# Designing a minibinder for a Bacillus dienelactone hydrolase family protein

Target sequence: MHTSKQKPVMILVHEIYGINDHMKSMIDHFDKAGFEVYCPHLLGQAKHFPYASENEAYDYFMNKVGFDESVKIVLNVAKELKTKNAERDMSDRF

Starting binder sequence: MKKVKASELTKEERKARLKEFAREKVKELADLLIKELGIKGEPIEEGDNEVINVFEDEEGKTGFKELKIVWLPDSRNFPLELLN

The predicted pose of the binder on its target:
Amino acid sequence: MHTSKQKPVMILVHEIYGINDHMKSMIDHFDKAGFEVYCPHLLGQAKHFPYASENEAYDYFMNKVGFDESVKIVLNVAKELKTKNAERDMSDRF
Amino acid sequence: MKKVKASELTKEERKARLKEFAREKVKELADLLIKELGIKGEPIEEGDNEVINVFEDEEGKTGFKELKIVWLPDSRNFPLELLN
């Protein structure tokens, strides 16, 4: 009931290369499809690799990021969005 | 101690490992969404992607009209023509 005014939300989890041009086009695609798109920076802000640097990207992701940390980041994004949606729903009551 | 460097694996082995890790972690994420946030969603495989779809339930506990979490182990395999 209190969620009826929301856009559908997408959390898009990028590959080991980070948010490169290909990921930006995918974000744009889903944004144009009507999703509120969030793509967290799993490698850290502004960090990404070209596809030619596969071995570097793999080693960086596996040694500096890891899948366990990725789960924590995605969970926190979902948590923040749930809180944000609850605040929007409360303001609608006024 | 058995960290495996990228140079010790073929391209296919790296892709397979990343896909399997993503599948495993999507299941863990689904459990954590329920336990910590009350967000009920089951992981599904859609082609090479791992997806959790969460819809508004009758109790309104999820807090989302619709939430889709999409894990893309290798997004380049998606045909570029379909992105236009």

All structures and binding outcomes described here are computed predictions, not laboratory measurements.

## L18I

Problem: The starting binder is the first template, meaning the best design so far. What happens when Leu18 in its first helix becomes isoleucine?

Solution: The predicted effect is positive, and L18I enters the template. Leucine lies against target Ile16, Tyr58 and Phe67, while isoleucine keeps Ile16 and Tyr58. Elsewhere, binder Met1 reaches target Phe67, binder Glu28 meets target Val71, and the backbone of binder Val4 hydrogen-bonds to target Asn63. Isoleucine is just as hydrophobic but branches nearer the backbone, which may let the surrounding residues settle better.

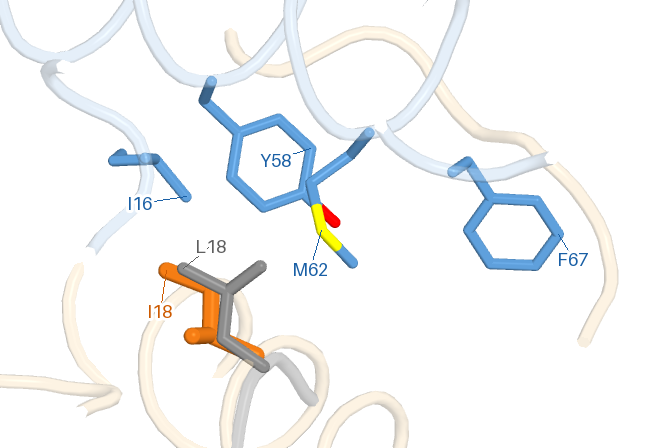
L18I, with the old side chain in gray, the new one in orange, and target Ile16, Tyr58, Met62 and Phe67 in blue. These views use one predicted model apiece and draw its polar contacts as dashes; the description keeps to bonds found in a majority of the models.

## T62S

Problem: Does it matter if binder loop residue Thr62 loses a methyl group to become serine?

Solution: The prediction is essentially unchanged, so the template stays. Both side chains only graze target Lys82, suggesting that the methyl contributes little.

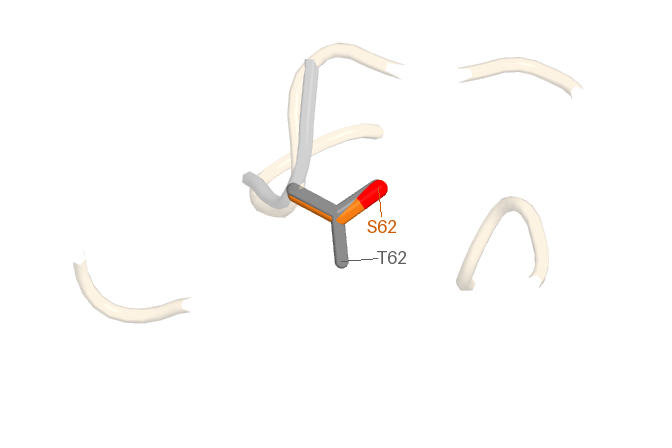
T62S, with no target residue near enough to be drawn.

## T62Q

Problem: What about the longer glutamine in place of binder Thr62?

Solution: This variant finishes level with the template in the prediction and is not kept. Despite its reach, glutamine makes the same marginal contact with target Lys82.

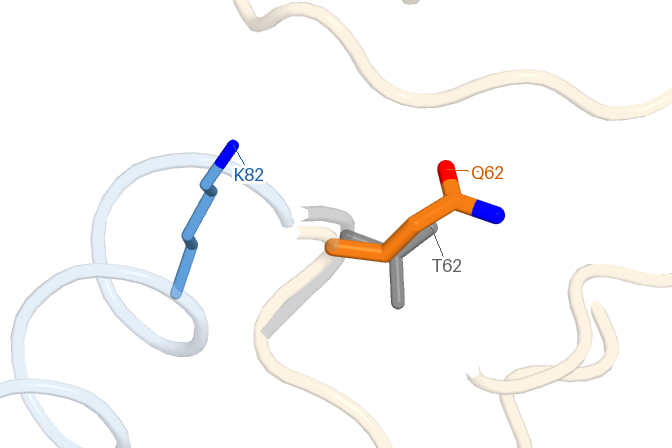
T62Q beside target Lys82.

## K5E

Problem: How does the binder respond when Lys5, in its opening loop, turns into a negatively charged glutamate?

Solution: The predicted effect is neutral, and Lys5 stays. Lysine only brushes target Asp59 and Asn63. Glutamate puts a negative charge near Asp59, but a loop side chain may have room to avoid much repulsion.

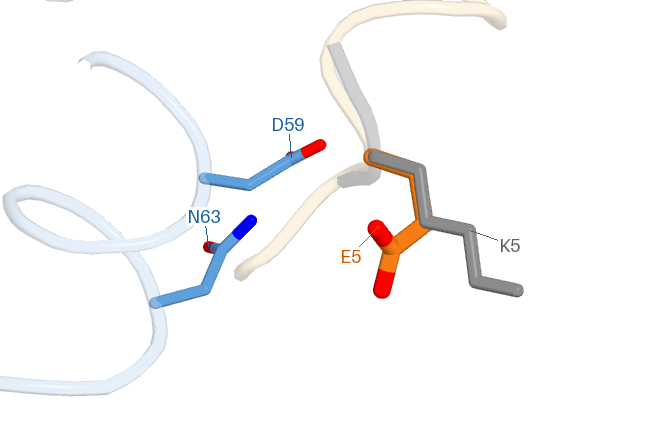
K5E with target Asp59 and Asn63.

## K11E

Problem: What does the same charge reversal do at Lys11 in the binder's first helix?

Solution: Little change in affinity is expected, and the template stands. A faint lysine contact with target Glu54 gives way to two neighboring negative charges, and binder Arg14 loses its hydrogen bond to target Asn55. These polar interactions appear to carry little weight.

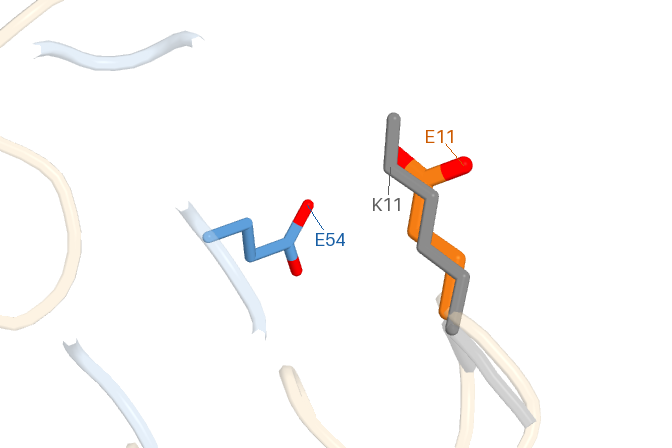
K11E next to target Glu54.

## R76A

Problem: What follows from trimming Arg76, in the binder's final loop, to alanine?

Solution: The variant comes out about even in the prediction and is set aside. Arginine rests against target His22 and Tyr51, whereas alanine offers a backbone hydrogen bond to His22. The long side chain seems dispensable.

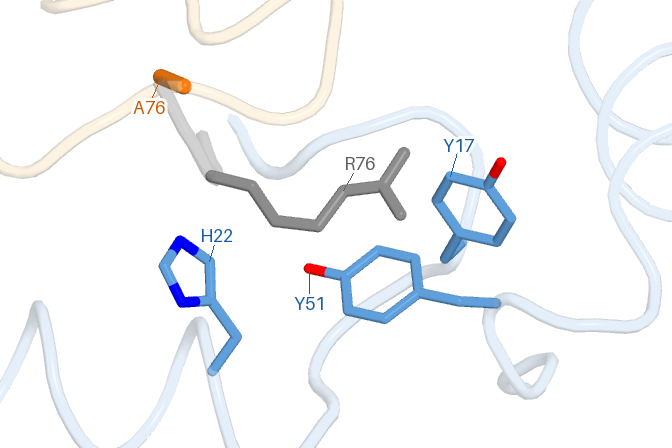
R76A with target Tyr17, His22 and Tyr51.

## R14W

Problem: How does tryptophan fare in place of Arg14 in the binder's first helix?

Solution: It comes out behind in the prediction, so Arg14 remains. Arginine forms a salt bridge with target Glu54, hydrogen-bonds to Asn55 and leans on Tyr58. Tryptophan trades the polar bonds for packing against target Ile16, Glu54 and Tyr58, while binder Phe21 loses target Phe61 and binder Glu28 loses target Val71. The broad, rigid ring may disturb how the helix sits.

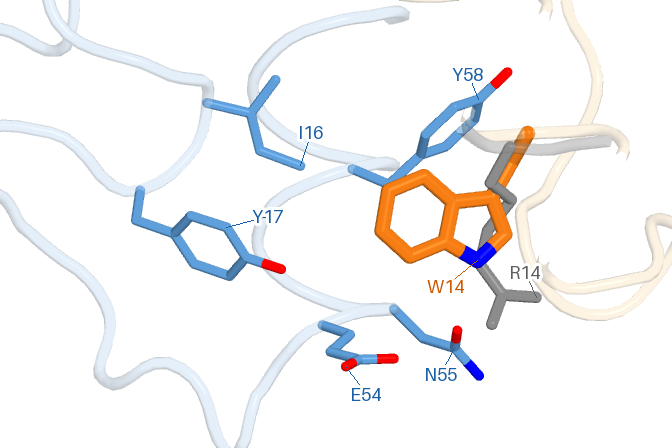
R14W among target Ile16, Tyr17, Glu54, Asn55 and Tyr58.

## L80N

Problem: What if Leu80, near the binder's C-terminus, becomes a polar asparagine?

Solution: Predicted binding hardly moves, and the template keeps leucine. Leucine touches target His29 and Phe30, while asparagine finds no lasting partner. This hydrophobic contact therefore looks optional.

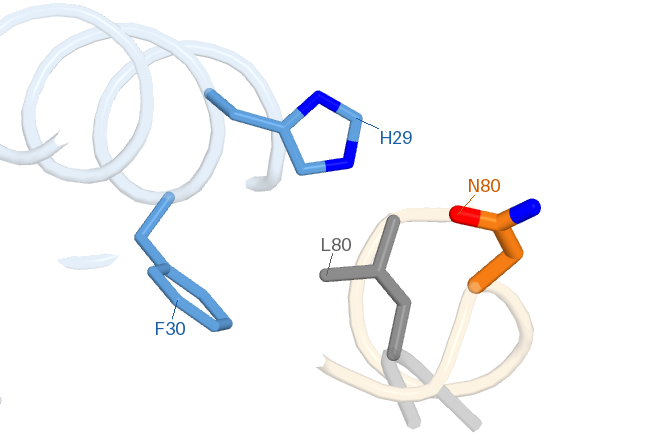
L80N with target His29 and Phe30.

## L37H

Problem: What is the effect of histidine in place of Leu37, late in the binder's first helix?

Solution: L37H is expected to reduce affinity and is dropped. Leucine nestles against target Leu75, Ala78 and Lys79, with a backbone hydrogen bond to Lys82. Histidine keeps all but Ala78, and the backbones of binder Gly63 and Lys65 lose their bonds to target Asn85 and Gln6, respectively. A flat ring probably fits this spot less well than a branched aliphatic chain.

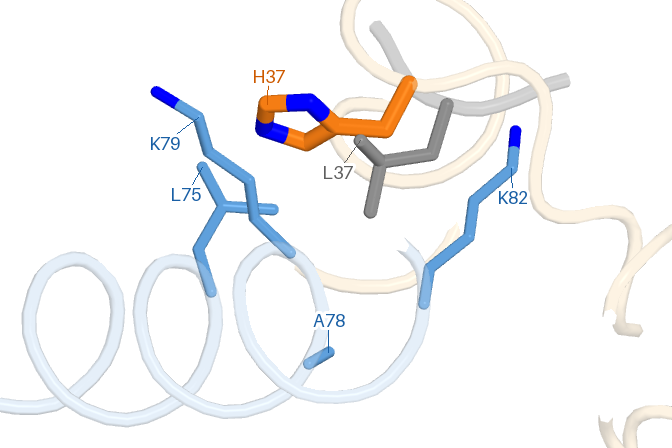
L37H against target Leu75, Ala78, Lys79 and Lys82.

## S7K

Problem: Does lysine in place of Ser7, in the binder's opening loop, make a difference?

Solution: The prediction shows no real shift, so Ser7 stays. Serine just skims target Asn55, and lysine makes no stable contact, presumably facing the solvent.

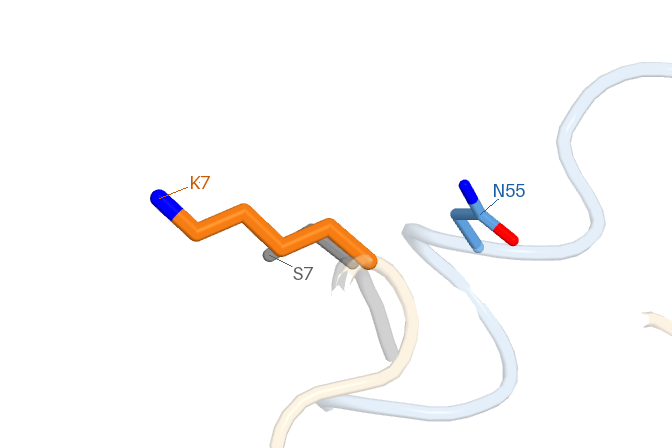
S7K near target Asn55.

## V70A

Problem: What happens when Val70, in the binder's third strand, shrinks to alanine?

Solution: The predicted effect is negligible, and valine is retained. Alanine gives up the side-chain contact with target Leu12 but preserves the backbone hydrogen bonds to Ile11 and Val13. Strand pairing relies on backbone atoms, which likely explains the tolerance.

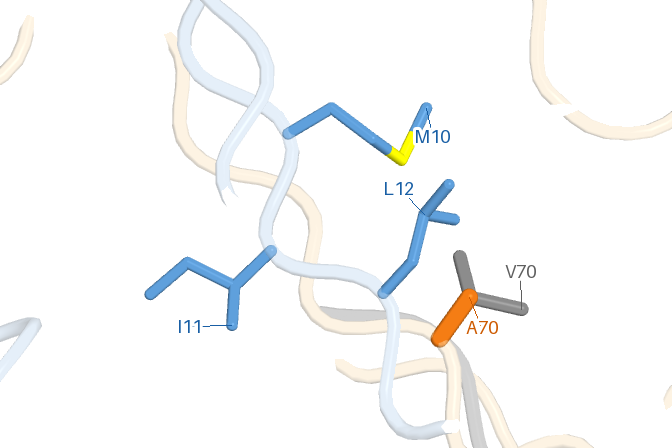
V70A alongside target Met10, Ile11 and Leu12.

## N84F

Problem: How does the design fare with phenylalanine replacing the binder's last residue, Asn84?

Solution: It ties with the template in the prediction and is not adopted. Asparagine scarcely reaches target His29, whereas phenylalanine lies against Phe30 and Ala33. A chain end may be too mobile to profit from the added packing.

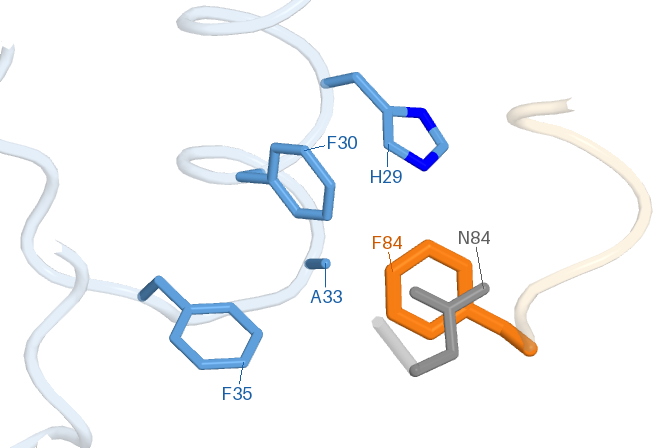
N84F with target His29, Phe30, Ala33 and Phe35.

## S75F

Problem: What does phenylalanine do in place of Ser75 in the binder's final loop?

Solution: Affinity is expected to stay much the same, so the template is unaltered. Serine hydrogen-bonds to target Glu15, His22 and Tyr51. Phenylalanine retains the backbone bond to Glu15 and presses against Glu15, His22, Met23 and Met26. The new packing may offset the lost polar bonds.

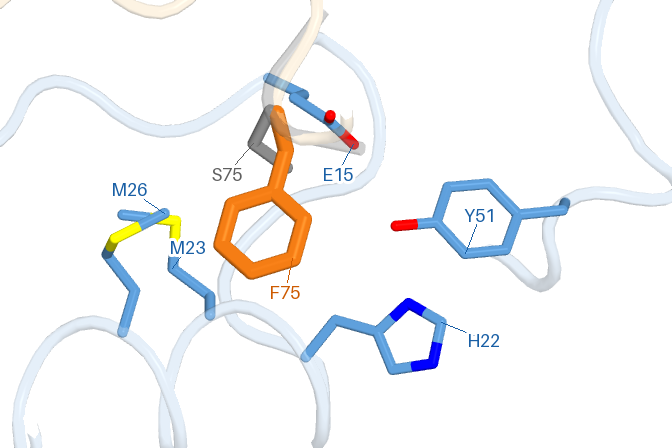
S75F among target Glu15, His22, Met23, Met26 and Tyr51.

## R14M

Problem: Back in the binder's first helix, what if Arg14 becomes methionine?

Solution: The predicted result matches the template, which keeps arginine. Methionine lies along target Glu54 and Tyr58 without arginine's salt bridge or hydrogen bond, and binder Lys11 pairs with Glu54 instead. Tryptophan produces the same switch of partners, so its setback more likely reflects shape than lost charge.

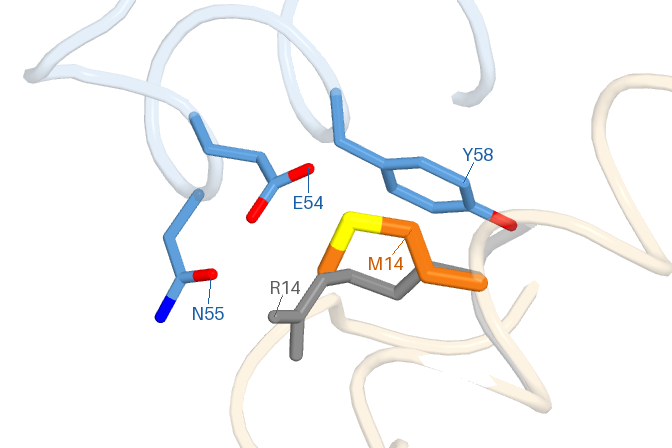
R14M with target Glu54, Asn55 and Tyr58.

## L37F

Problem: How does phenylalanine compare with Leu37 in the binder's first helix?

Solution: The predicted effect is strongly negative, and the change is discarded. The ring touches target Ala78, Lys79 and Lys82, but leucine's contact with Leu75 and its backbone bond to Lys82 are gone. Binder Phe21 and Glu28, earlier in the helix, lose contacts too. Being hydrophobic is apparently not enough here, and the ring may push the helix out of position.

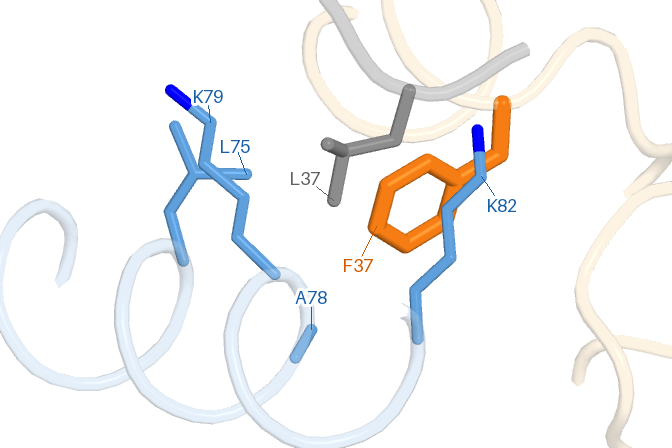
L37F against target Leu75, Ala78, Lys79 and Lys82.

## L37Y

Problem: And what if binder Leu37 becomes tyrosine?

Solution: Tyrosine falls behind the template in the prediction, so leucine stays. It meets target Leu75, Lys79 and Lys82 but loses Ala78 and the backbone bond to Lys82. None of the rings tried reproduces leucine's full fit, although the contacts do not clearly explain why phenylalanine suffers most.

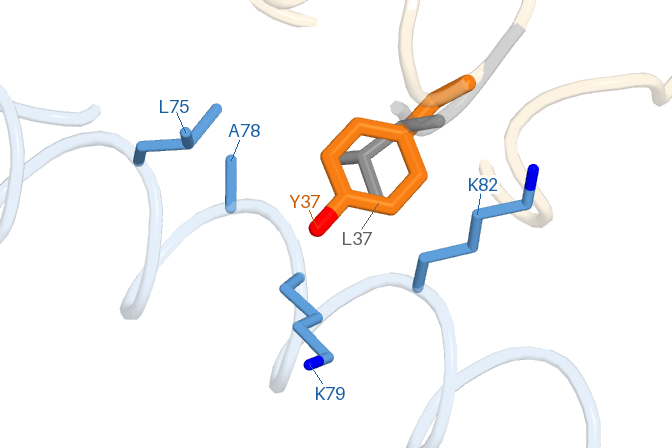
L37Y against target Leu75, Ala78, Lys79 and Lys82.

## L32N

Problem: What comes of exchanging Leu32, in the same binder helix, for asparagine?

Solution: The prediction barely changes, and the template carries on. Asparagine touches target Leu75 as leucine does. Binder Leu29, Leu33 and Leu37 also cover that residue in the template, which may leave position 32 free to be polar.

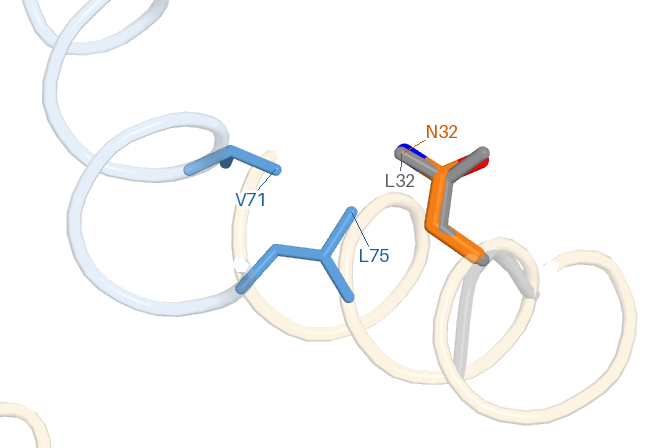
L32N with target Val71 and Leu75.

## P73V

Problem: What happens when Pro73, just past the binder's third strand, becomes valine?

Solution: P73V is expected to enhance affinity and joins the template. Proline and valine both have only a glancing contact with target Glu15. Elsewhere, binder Lys11 gains a salt bridge to target Glu54, and binder Ser75 loses its backbone bond to target His22. These contacts do not explain the gain, though removing proline's backbone constraint may let the loop relax.

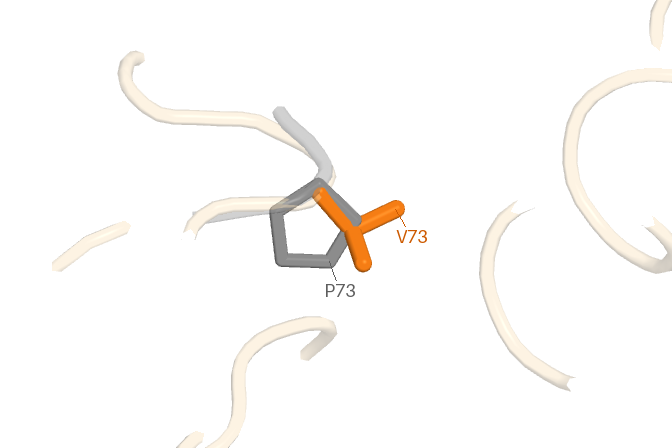
P73V, with no target residue near enough to be drawn.

## The final design

The best design overall is L18I+P73V. It comes out far ahead of the starting binder in the prediction, and its interface is modelled with confidence.

Final binder sequence: MKKVKASELTKEERKARIKEFAREKVKELADLLIKELGIKGEPIEEGDNEVINVFEDEEGKTGFKELKIVWLVDSRNFPLELLN

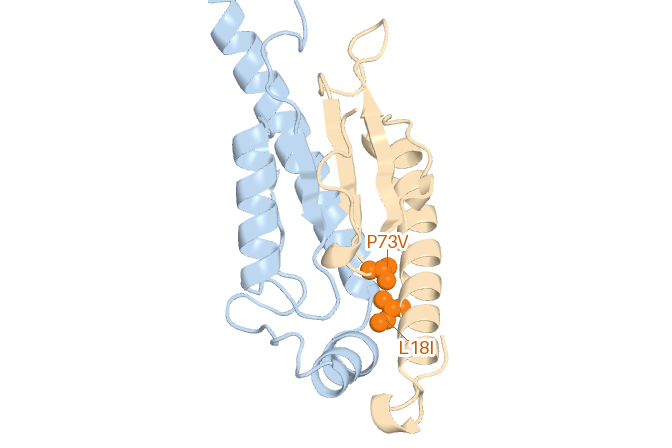
The whole final complex, with the target in pale blue, the binder in pale orange, and side chains that differ from the start as orange spheres.

## What this target wants from a binder

The predictions favor a hydrophobic helix face combined with a paired strand. On the helix, binder Ile18 meets target Ile16, Tyr58 and Met62, and binder Phe21 covers target Met62 and Phe67. Binder Leu29, Leu33 and Leu37 gather around target Leu75. Isoleucine is preferred to leucine at position 18, while position 37 favors leucine over every ring tried. Position 14 accepts a long, flexible side chain, charged or not, against target Tyr58.

On the strand, binder Glu66, Lys68, Val70 and the following Leu72 pair their backbones with target Val9, Ile11 and Val13. Binder Phe64, Leu67, Ile69 and Trp71 add hydrophobic packing, although their importance is untested by any variant. Just beyond the strand, valine is favored over proline at position 73.

The changes tried at binder positions 5, 7, 11, 32, 62, 70, 75, 76, 80 and 84 make little predicted difference. The predictions argue against tryptophan at 14 and against histidine, tyrosine and especially phenylalanine at 37.